Student: The target is a sensor histidine kinase from Brachyspira, possibly just one domain of it. Its sequence is: MLTIITDNSLFFIEKPMHIYKADINGLSINKYNLIIEDDKKYKFFILSSDCVDTIDRGYTELRDKIINKNNNNIKTDLVIDFTNYK

The starting binder is a nanobody: QVQLVESGGGLVQAGGSLRLSCAASRRSSNLVMRAWFRQAPGKEREFVAKIDYFRDEITYGDSVKGRFTISRDNAEYLVYLQMDSLKPEDTAVYYCAASNTWRDGNEPEQFQYWGQGTQVTVSS

Folding the sequences together gives this model.
């Protein structure tokens, strides 16, 4: 299970399958987004910003923590804190 | 924490109109879906309308299609439900809902944030 902490949300994602960046042109959502998709096709909008560097850094941090967990055979649930992430 | 507040409910005669509003208590840039549901006494919550910002789509429940219109005011982060040609069977508590998680479908379980509801009563 992956736990994500943000300023406005706490996400519990049991089976993350795809982590990606997406540009969305909707007026009530920021252009750049970090998204996690699970095995049920739910799309969790983890970070949303008009600053692309914020999303790029968030993606890199999330990716690196997942790689480290897998490479070190860590069995505990991964918790990632994105509070105050700008 | 996102808080949603509905307004605009009331008593109206059949054939009349009402406009509901849903205000968020603070801006959240990752609310990917905004929706309206309703619940009549003794019934399950029924899907009314949704704005899907991920697909840039609007969806209506079959019972309200052609009579109700969901819209938004992005400058104020408001969502509206314009209800025209009201019928007694539209009598219900109307709830606005929001989600930072996208999934296909129109089920209440996919929405994390709910308003307290506003009563709409349509008299014969």
């Amino acid at each position: 299970m992956l736990t994500i902490i943000t300023d406005n949300s706490l996400f519990f994602i049991e089976k993350p399958m795809h982590i990606y960046k997406a540009d969305i042109n909707g007026l009530s959502i920021n252009k750049y987004n970090l998204i996690i998709e699970d095995d049920k096709k739910y799309k969790f909008f983890i970070l949303s910003s008009d600053c692309v560097d914020t999303i790029d850094r968030g993606y890199t941090e999330l990716r690196d923590k997942i790689i480290n967990k897998n490479n070190n055979n860590i069995k505990t649930d991964l918790v990632i804190d994105f509070t105050n992430y700008k | 924490q996102v808080q949603l507040v509905e307004s605009g409910g009331g008593l109206v005669q059949a054939g009349g109109s009402l406009r509901l509003s849903c205000a968020a208590s603070r801006r959240s840039s990752n609310l990917v879906m905004r929706a309206w549901f309703r619940q009549a006494p003794g019934k399950e919550r029924e899907f009314v309308a949704k704005i899907d910002y991920f697909r840039d789509e609007i969806t209506y429940g079959d019972s309200v299609k052609g009579r109700f219109t969901i819209s938004r005011d992005n400058a104020e982060y408001l969502v509206y439900l314009q209800m025209d040609s009201l019928k007694p069977e539209d009598t219900a508590v109307y709830y606005c809902a929001a989600s930072n998680t996208w999934r296909d479908g129109n089920e209440p379980e996919q929405f994390q944030y709910w308003g307290q509801g506003t009563q709409v009563t349509v008299s014969s």

Which site are we considering?

Tutor: It comprises strand residues, including Leu10, Phe11 and Lys41 to Phe45, and loop residues Asn8, Ser9 and Ile24 to Ile29. Numbering is sequential along each chain, without an antibody scheme. All structures and effects on binding here are a model's plausible estimates, not measurements.

Student: What does T101Q do to affinity?

Tutor: It lowers predicted affinity, so the start remains the incumbent, the best design so far. With either threonine or glutamine at this CDR3 position, the binder cannot be placed reliably, so no contacts explain the drop.

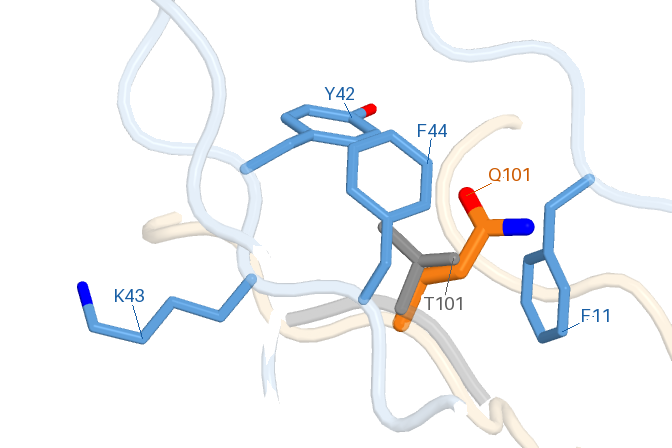
T101Q is shown with the old side chain gray, the new one orange, and target Phe11, Tyr42, Lys43 and Phe44 blue. Dashes in these pictures mark polar contacts in a single prediction; only those that persist from model to model count as bonds in the text.

Student: Does Y53G improve affinity?

Tutor: Yes, predicted affinity rises greatly, and this candidate becomes the incumbent. The binder now has a credible placement, with its CDR2 Gly53 grazing target Ile24 and Ser28. Removing the bulky ring may let CDR2 settle against that loop.

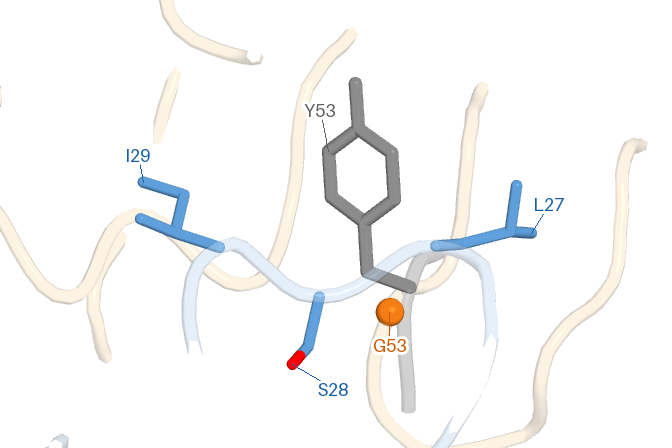
Y53G is shown with target Leu27, Ser28 and Ile29.

Student: If built, would N100S/R103Y outbind the incumbent?

Tutor: Probably not; they are predicted to be even. In CDR3, Ser100 keeps the backbone hydrogen bond with target Phe45 but loses asparagine's bond to Ser9 and contact with Phe11. Tyr103 rests on target Tyr42 as arginine does, and binder Thr101 joins it, perhaps compensating. Ties are not carried forward.

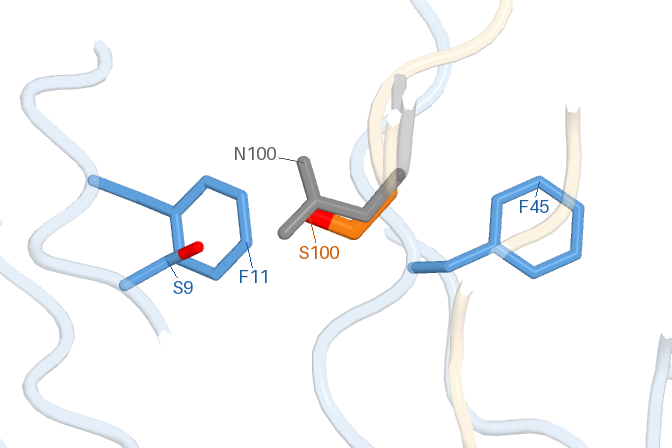
N100S is shown with target Ser9, Phe11 and Phe45.

Student: Is T101I/Q110A worse at binding than the incumbent?

Tutor: No, it is predicted to be better, and both CDR3 mutations are kept. Thr101 meets only target Phe44, whereas Ile101 also reaches Phe11. Position 110 has no lasting contact either way. A greasier side chain plausibly suits those two rings, though neither mutation is tested alone.

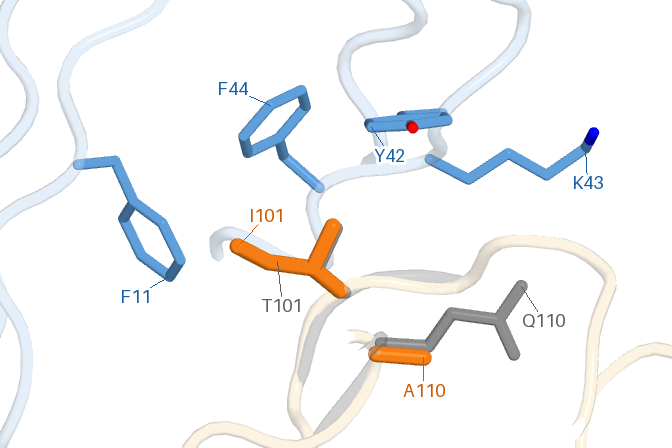
T101I/Q110A is shown with target Phe11, Tyr42, Lys43 and Phe44.

Student: Does R34Y make this a better binder?

Tutor: No, modelled binding is about the same. In CDR1, Tyr34 reaches target Ile29 where arginine has no stable partner, but framework Arg72 stops packing against target Leu27, possibly cancelling the gain.

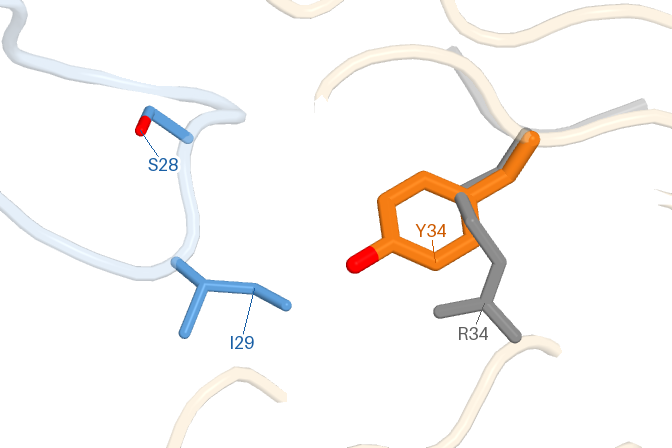
R34Y is shown with target Ser28 and Ile29.

Student: How does S28T affect affinity?

Tutor: It leaves predicted affinity essentially alone. Serine and threonine at this CDR1 position both just brush target Asn8. Elsewhere, binder Asp56 gains a hydrogen bond to the backbone of target Leu27, while binder Arg72 loses its packing against that leucine.

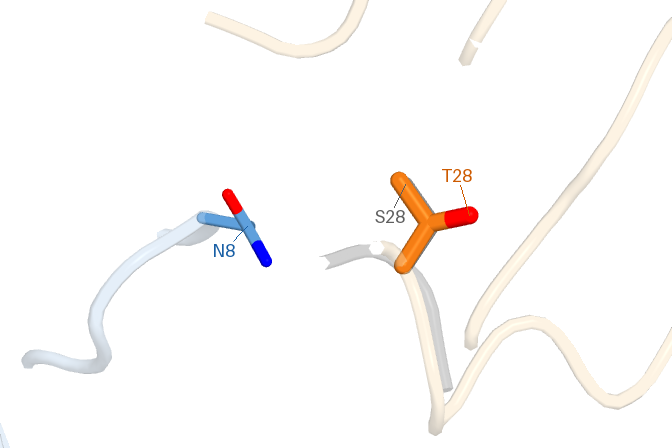
The binder's S28T is shown with target Asn8.

Student: Does affinity improve with G53F/W102N?

Tutor: No, it is predicted to drop sharply, and no reliable placement remains. Phenylalanine may crowd the target loop that Gly53 skims, while asparagine removes the CDR3 ring lying against target Lys43, whose backbone also bonds to Trp102. Either mutation could be responsible.

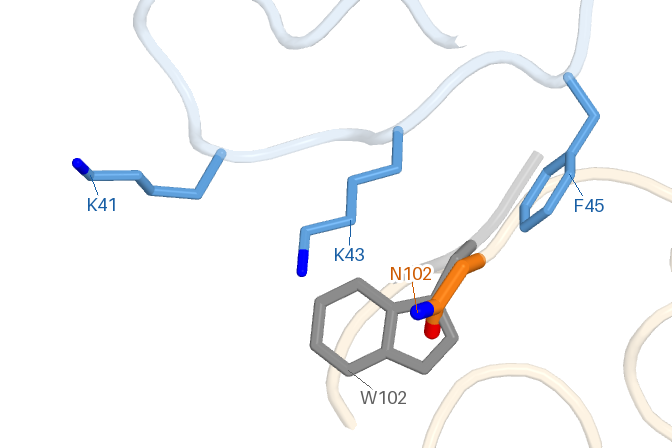
W102N is shown with target Lys41, Lys43 and Phe45.

Student: Would a V32I/I51F candidate beat the incumbent?

Tutor: Probably not; computed binding is level. In CDR1, Ile32 sits against target Phe45 just as valine does. In CDR2, Phe51 trades isoleucine's faint contact with target Ser28 for packing against Leu27. The extra bulk seems to fit without helping.

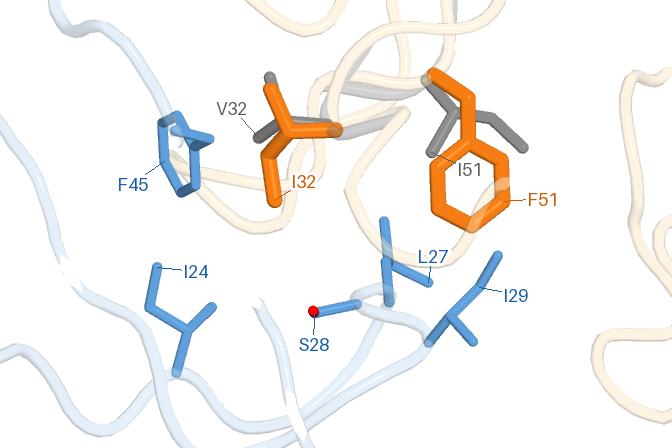
V32I/I51F is shown with target Ile24, Leu27, Ser28, Ile29 and Phe45.

Student: Does D52Y/R103S bind worse than the incumbent?

Tutor: Yes, far worse in the prediction, and the binder's position becomes uncertain. Asp52 in CDR2 has no regular target partner, while Arg103 lies against target Tyr42. Serine may be too short to replace that contact, or the new tyrosine may disturb CDR2.

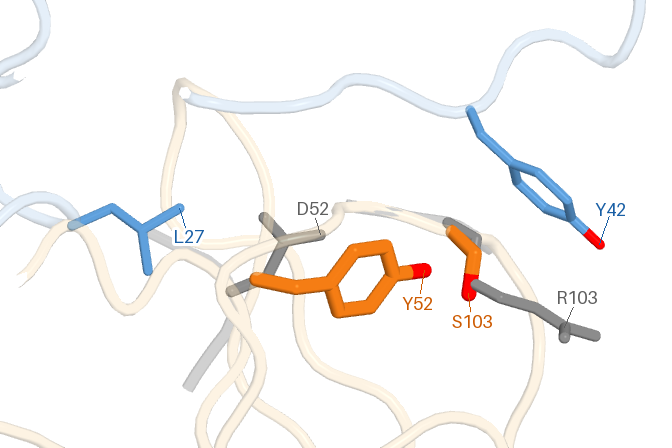
D52Y/R103S is shown with target Leu27 and Tyr42.

Student: Is the binder any better with G53A?

Tutor: No, it is expected to bind about equally, so glycine stays. Alanine nestles against target Leu27 and Ser28, where glycine only skims the loop. There appears to be room for a methyl group.

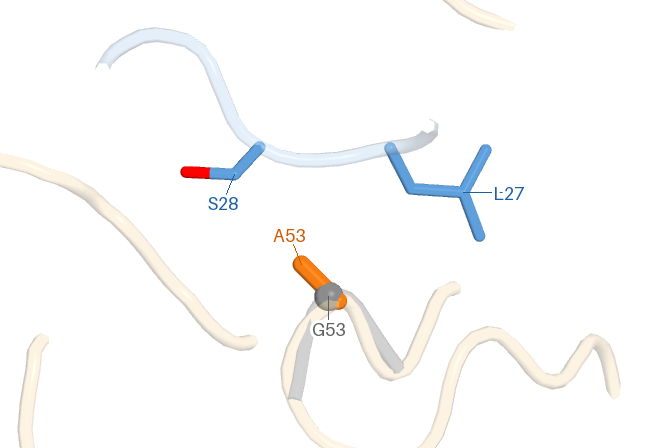
G53A is shown with target Leu27 and Ser28.

Student: What happens to affinity with N30Y/D56M?

Tutor: It is predicted to fall. In CDR1, Asn30 packs against target Phe45 and hydrogen-bonds to its backbone; Tyr30 merely grazes Phe45 and Ser48. In CDR2, Met56 presses on target Ile24 through Leu27, a stretch aspartate hardly reaches, but binder Phe54 and Arg72 lose packing against target Ile24 and Ser28, respectively. The losses apparently outweigh the gain.

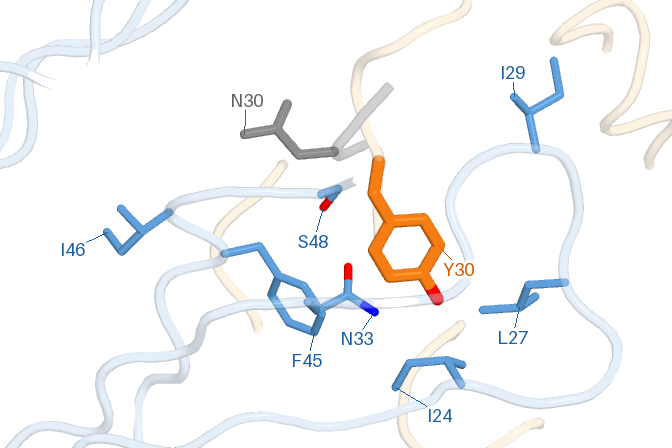
The binder's N30Y is shown with target residues including Ile29, Phe45 and Ser48.

Student: Does G105D/Q112R raise affinity?

Tutor: Yes, predicted affinity improves, and both CDR3 mutations join the incumbent. Unlike glutamine, the longer Arg112 hydrogen-bonds to the backbone of target Leu10, and binder Asp56 gains a bond to the backbone of target Leu27. Neither residue at 105 holds a target contact, but an indirect contribution remains possible.

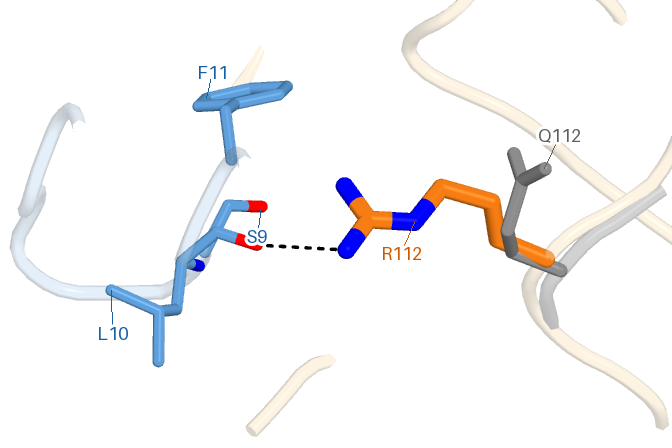
Q112R is shown with target Ser9, Leu10 and Phe11.

Student: Assuming D52E/D56R were built, would it beat the incumbent?

Tutor: Probably not; it is predicted to fall short. Position 52 still only brushes target Leu27. Arg56 bonds to the backbone of target Asn25, giving up aspartate's packing against Gly26 and Leu27 and its bond to Leu27. Binder Arg103 gains a hydrogen bond to target Tyr42, but Arg72 loses packing against target Ser28, suggesting a looser hold on the loop.

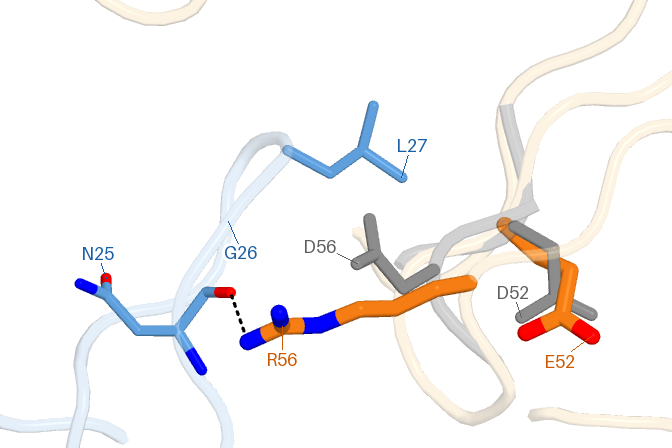
D52E/D56R is shown with target Asn25, Gly26 and Leu27.

Student: Is R27Y/D52R a weaker binder than the incumbent?

Tutor: Yes, much weaker as modelled. CDR1 position 27 grazes target Asn8 either way, and Arg52 loses aspartate's slight touch on target Leu27. Binder Tyr113 gains a bond to the Asn8 backbone, but binder Ile51, Phe54 and Asp56 lose packing against target Leu27, Lys43 and Gly26, respectively. Reversing the charge at 52 may unsettle CDR2, though this pair cannot establish that.

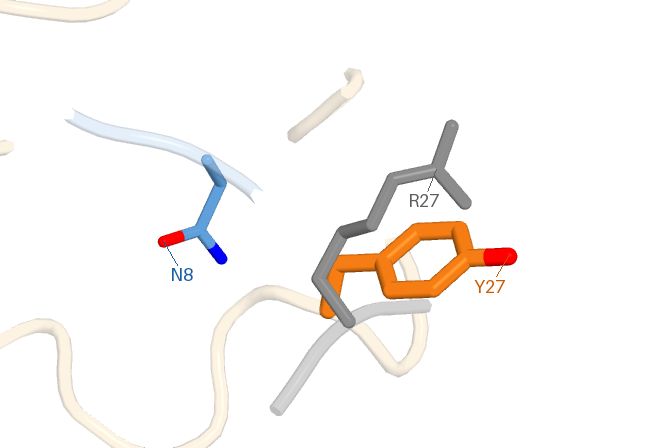
R27Y is shown with target Asn8.

Student: Does S29A make the binder better?

Tutor: No, predicted binding hardly changes. In CDR1, serine has no persistent contact, and alanine only brushes target Ser28, Ile29, Asn30 and Ser48. Binder Asp56 loses its hydrogen bond to target Leu27, so that bond seems dispensable.

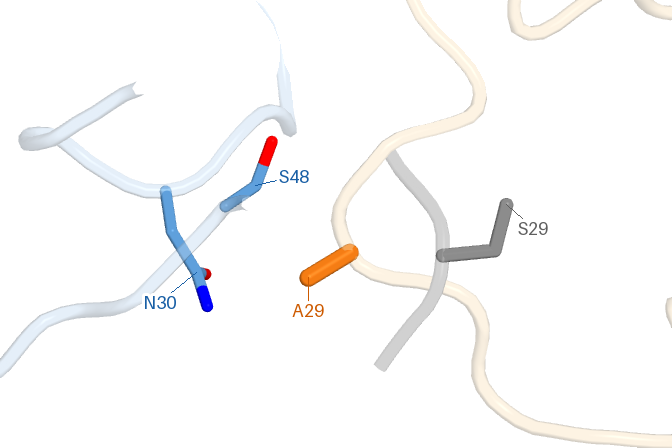
S29A is shown with target Asn30 and Ser48, with the old binder laid onto the new pose.

Student: What does G53Y/I101V do to affinity?

Tutor: It reduces predicted affinity. Val101 keeps isoleucine's contacts with target Phe11 and Phe44. Tyr53 leans on target Leu27, which glycine only grazes, but binder Ile51 loses its packing there, and Asp56 loses its Leu27 bond and its packing against target Gly26. The ring may displace its neighbours, although the smaller valine could also contribute.

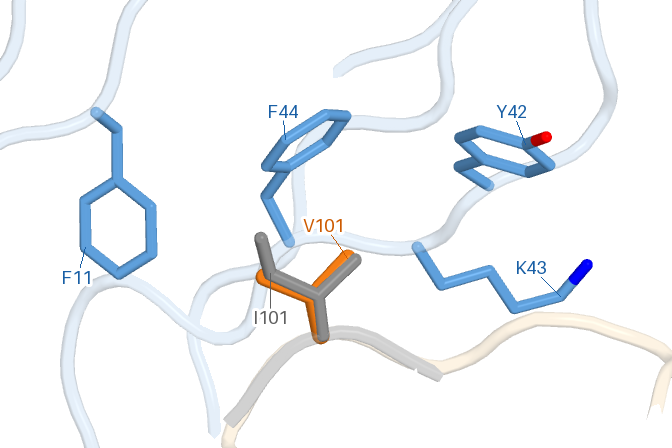
I101V is shown with target Phe11, Tyr42, Lys43 and Phe44.

Student: Which design is best overall?

Tutor: The one carrying Y53G/T101I/G105D/Q110A/Q112R. It is predicted to bind far better than the start, with moderate confidence in its interface: QVQLVESGGGLVQAGGSLRLSCAASRRSSNLVMRAWFRQAPGKEREFVAKIDGFRDEITYGDSVKGRFTISRDNAEYLVYLQMDSLKPEDTAVYYCAASNIWRDDNEPEAFRYWGQGTQVTVSS

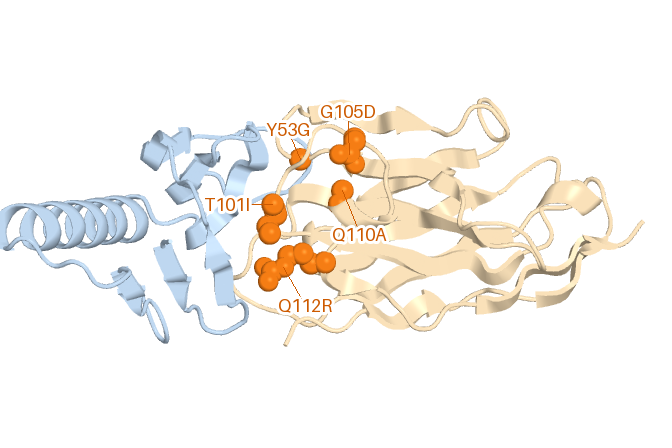
The final complex shows the target in pale blue and the binder in pale orange, with side chains that differ from the start as orange spheres.

Student: What does this target want from a binder?

Tutor: The predictions favor a CDR3 that pairs backbone to backbone with a target strand, through Asn100 with target Phe45 and Trp102 with target Lys43. Around that, they favor hydrophobic Ile101 against target Phe11 and Phe44, a large side chain at 103 against Tyr42, and a long hydrogen-bond donor at 112 reaching Leu10.

Binder Asn30, Val32 and Phe54 cover target Phe45, while Ile51, Asp56 and Arg72 hold the loop around target Leu27. Here the predictions favor hydrophobic residues at 32 and 51 and, most clearly, glycine or alanine at 53. They disfavor aromatic bulk at 53 and, on the weaker evidence of paired mutations, replacing binder Asn30, Asp52 or Asp56 with larger residues, or shrinking Trp102 or Arg103.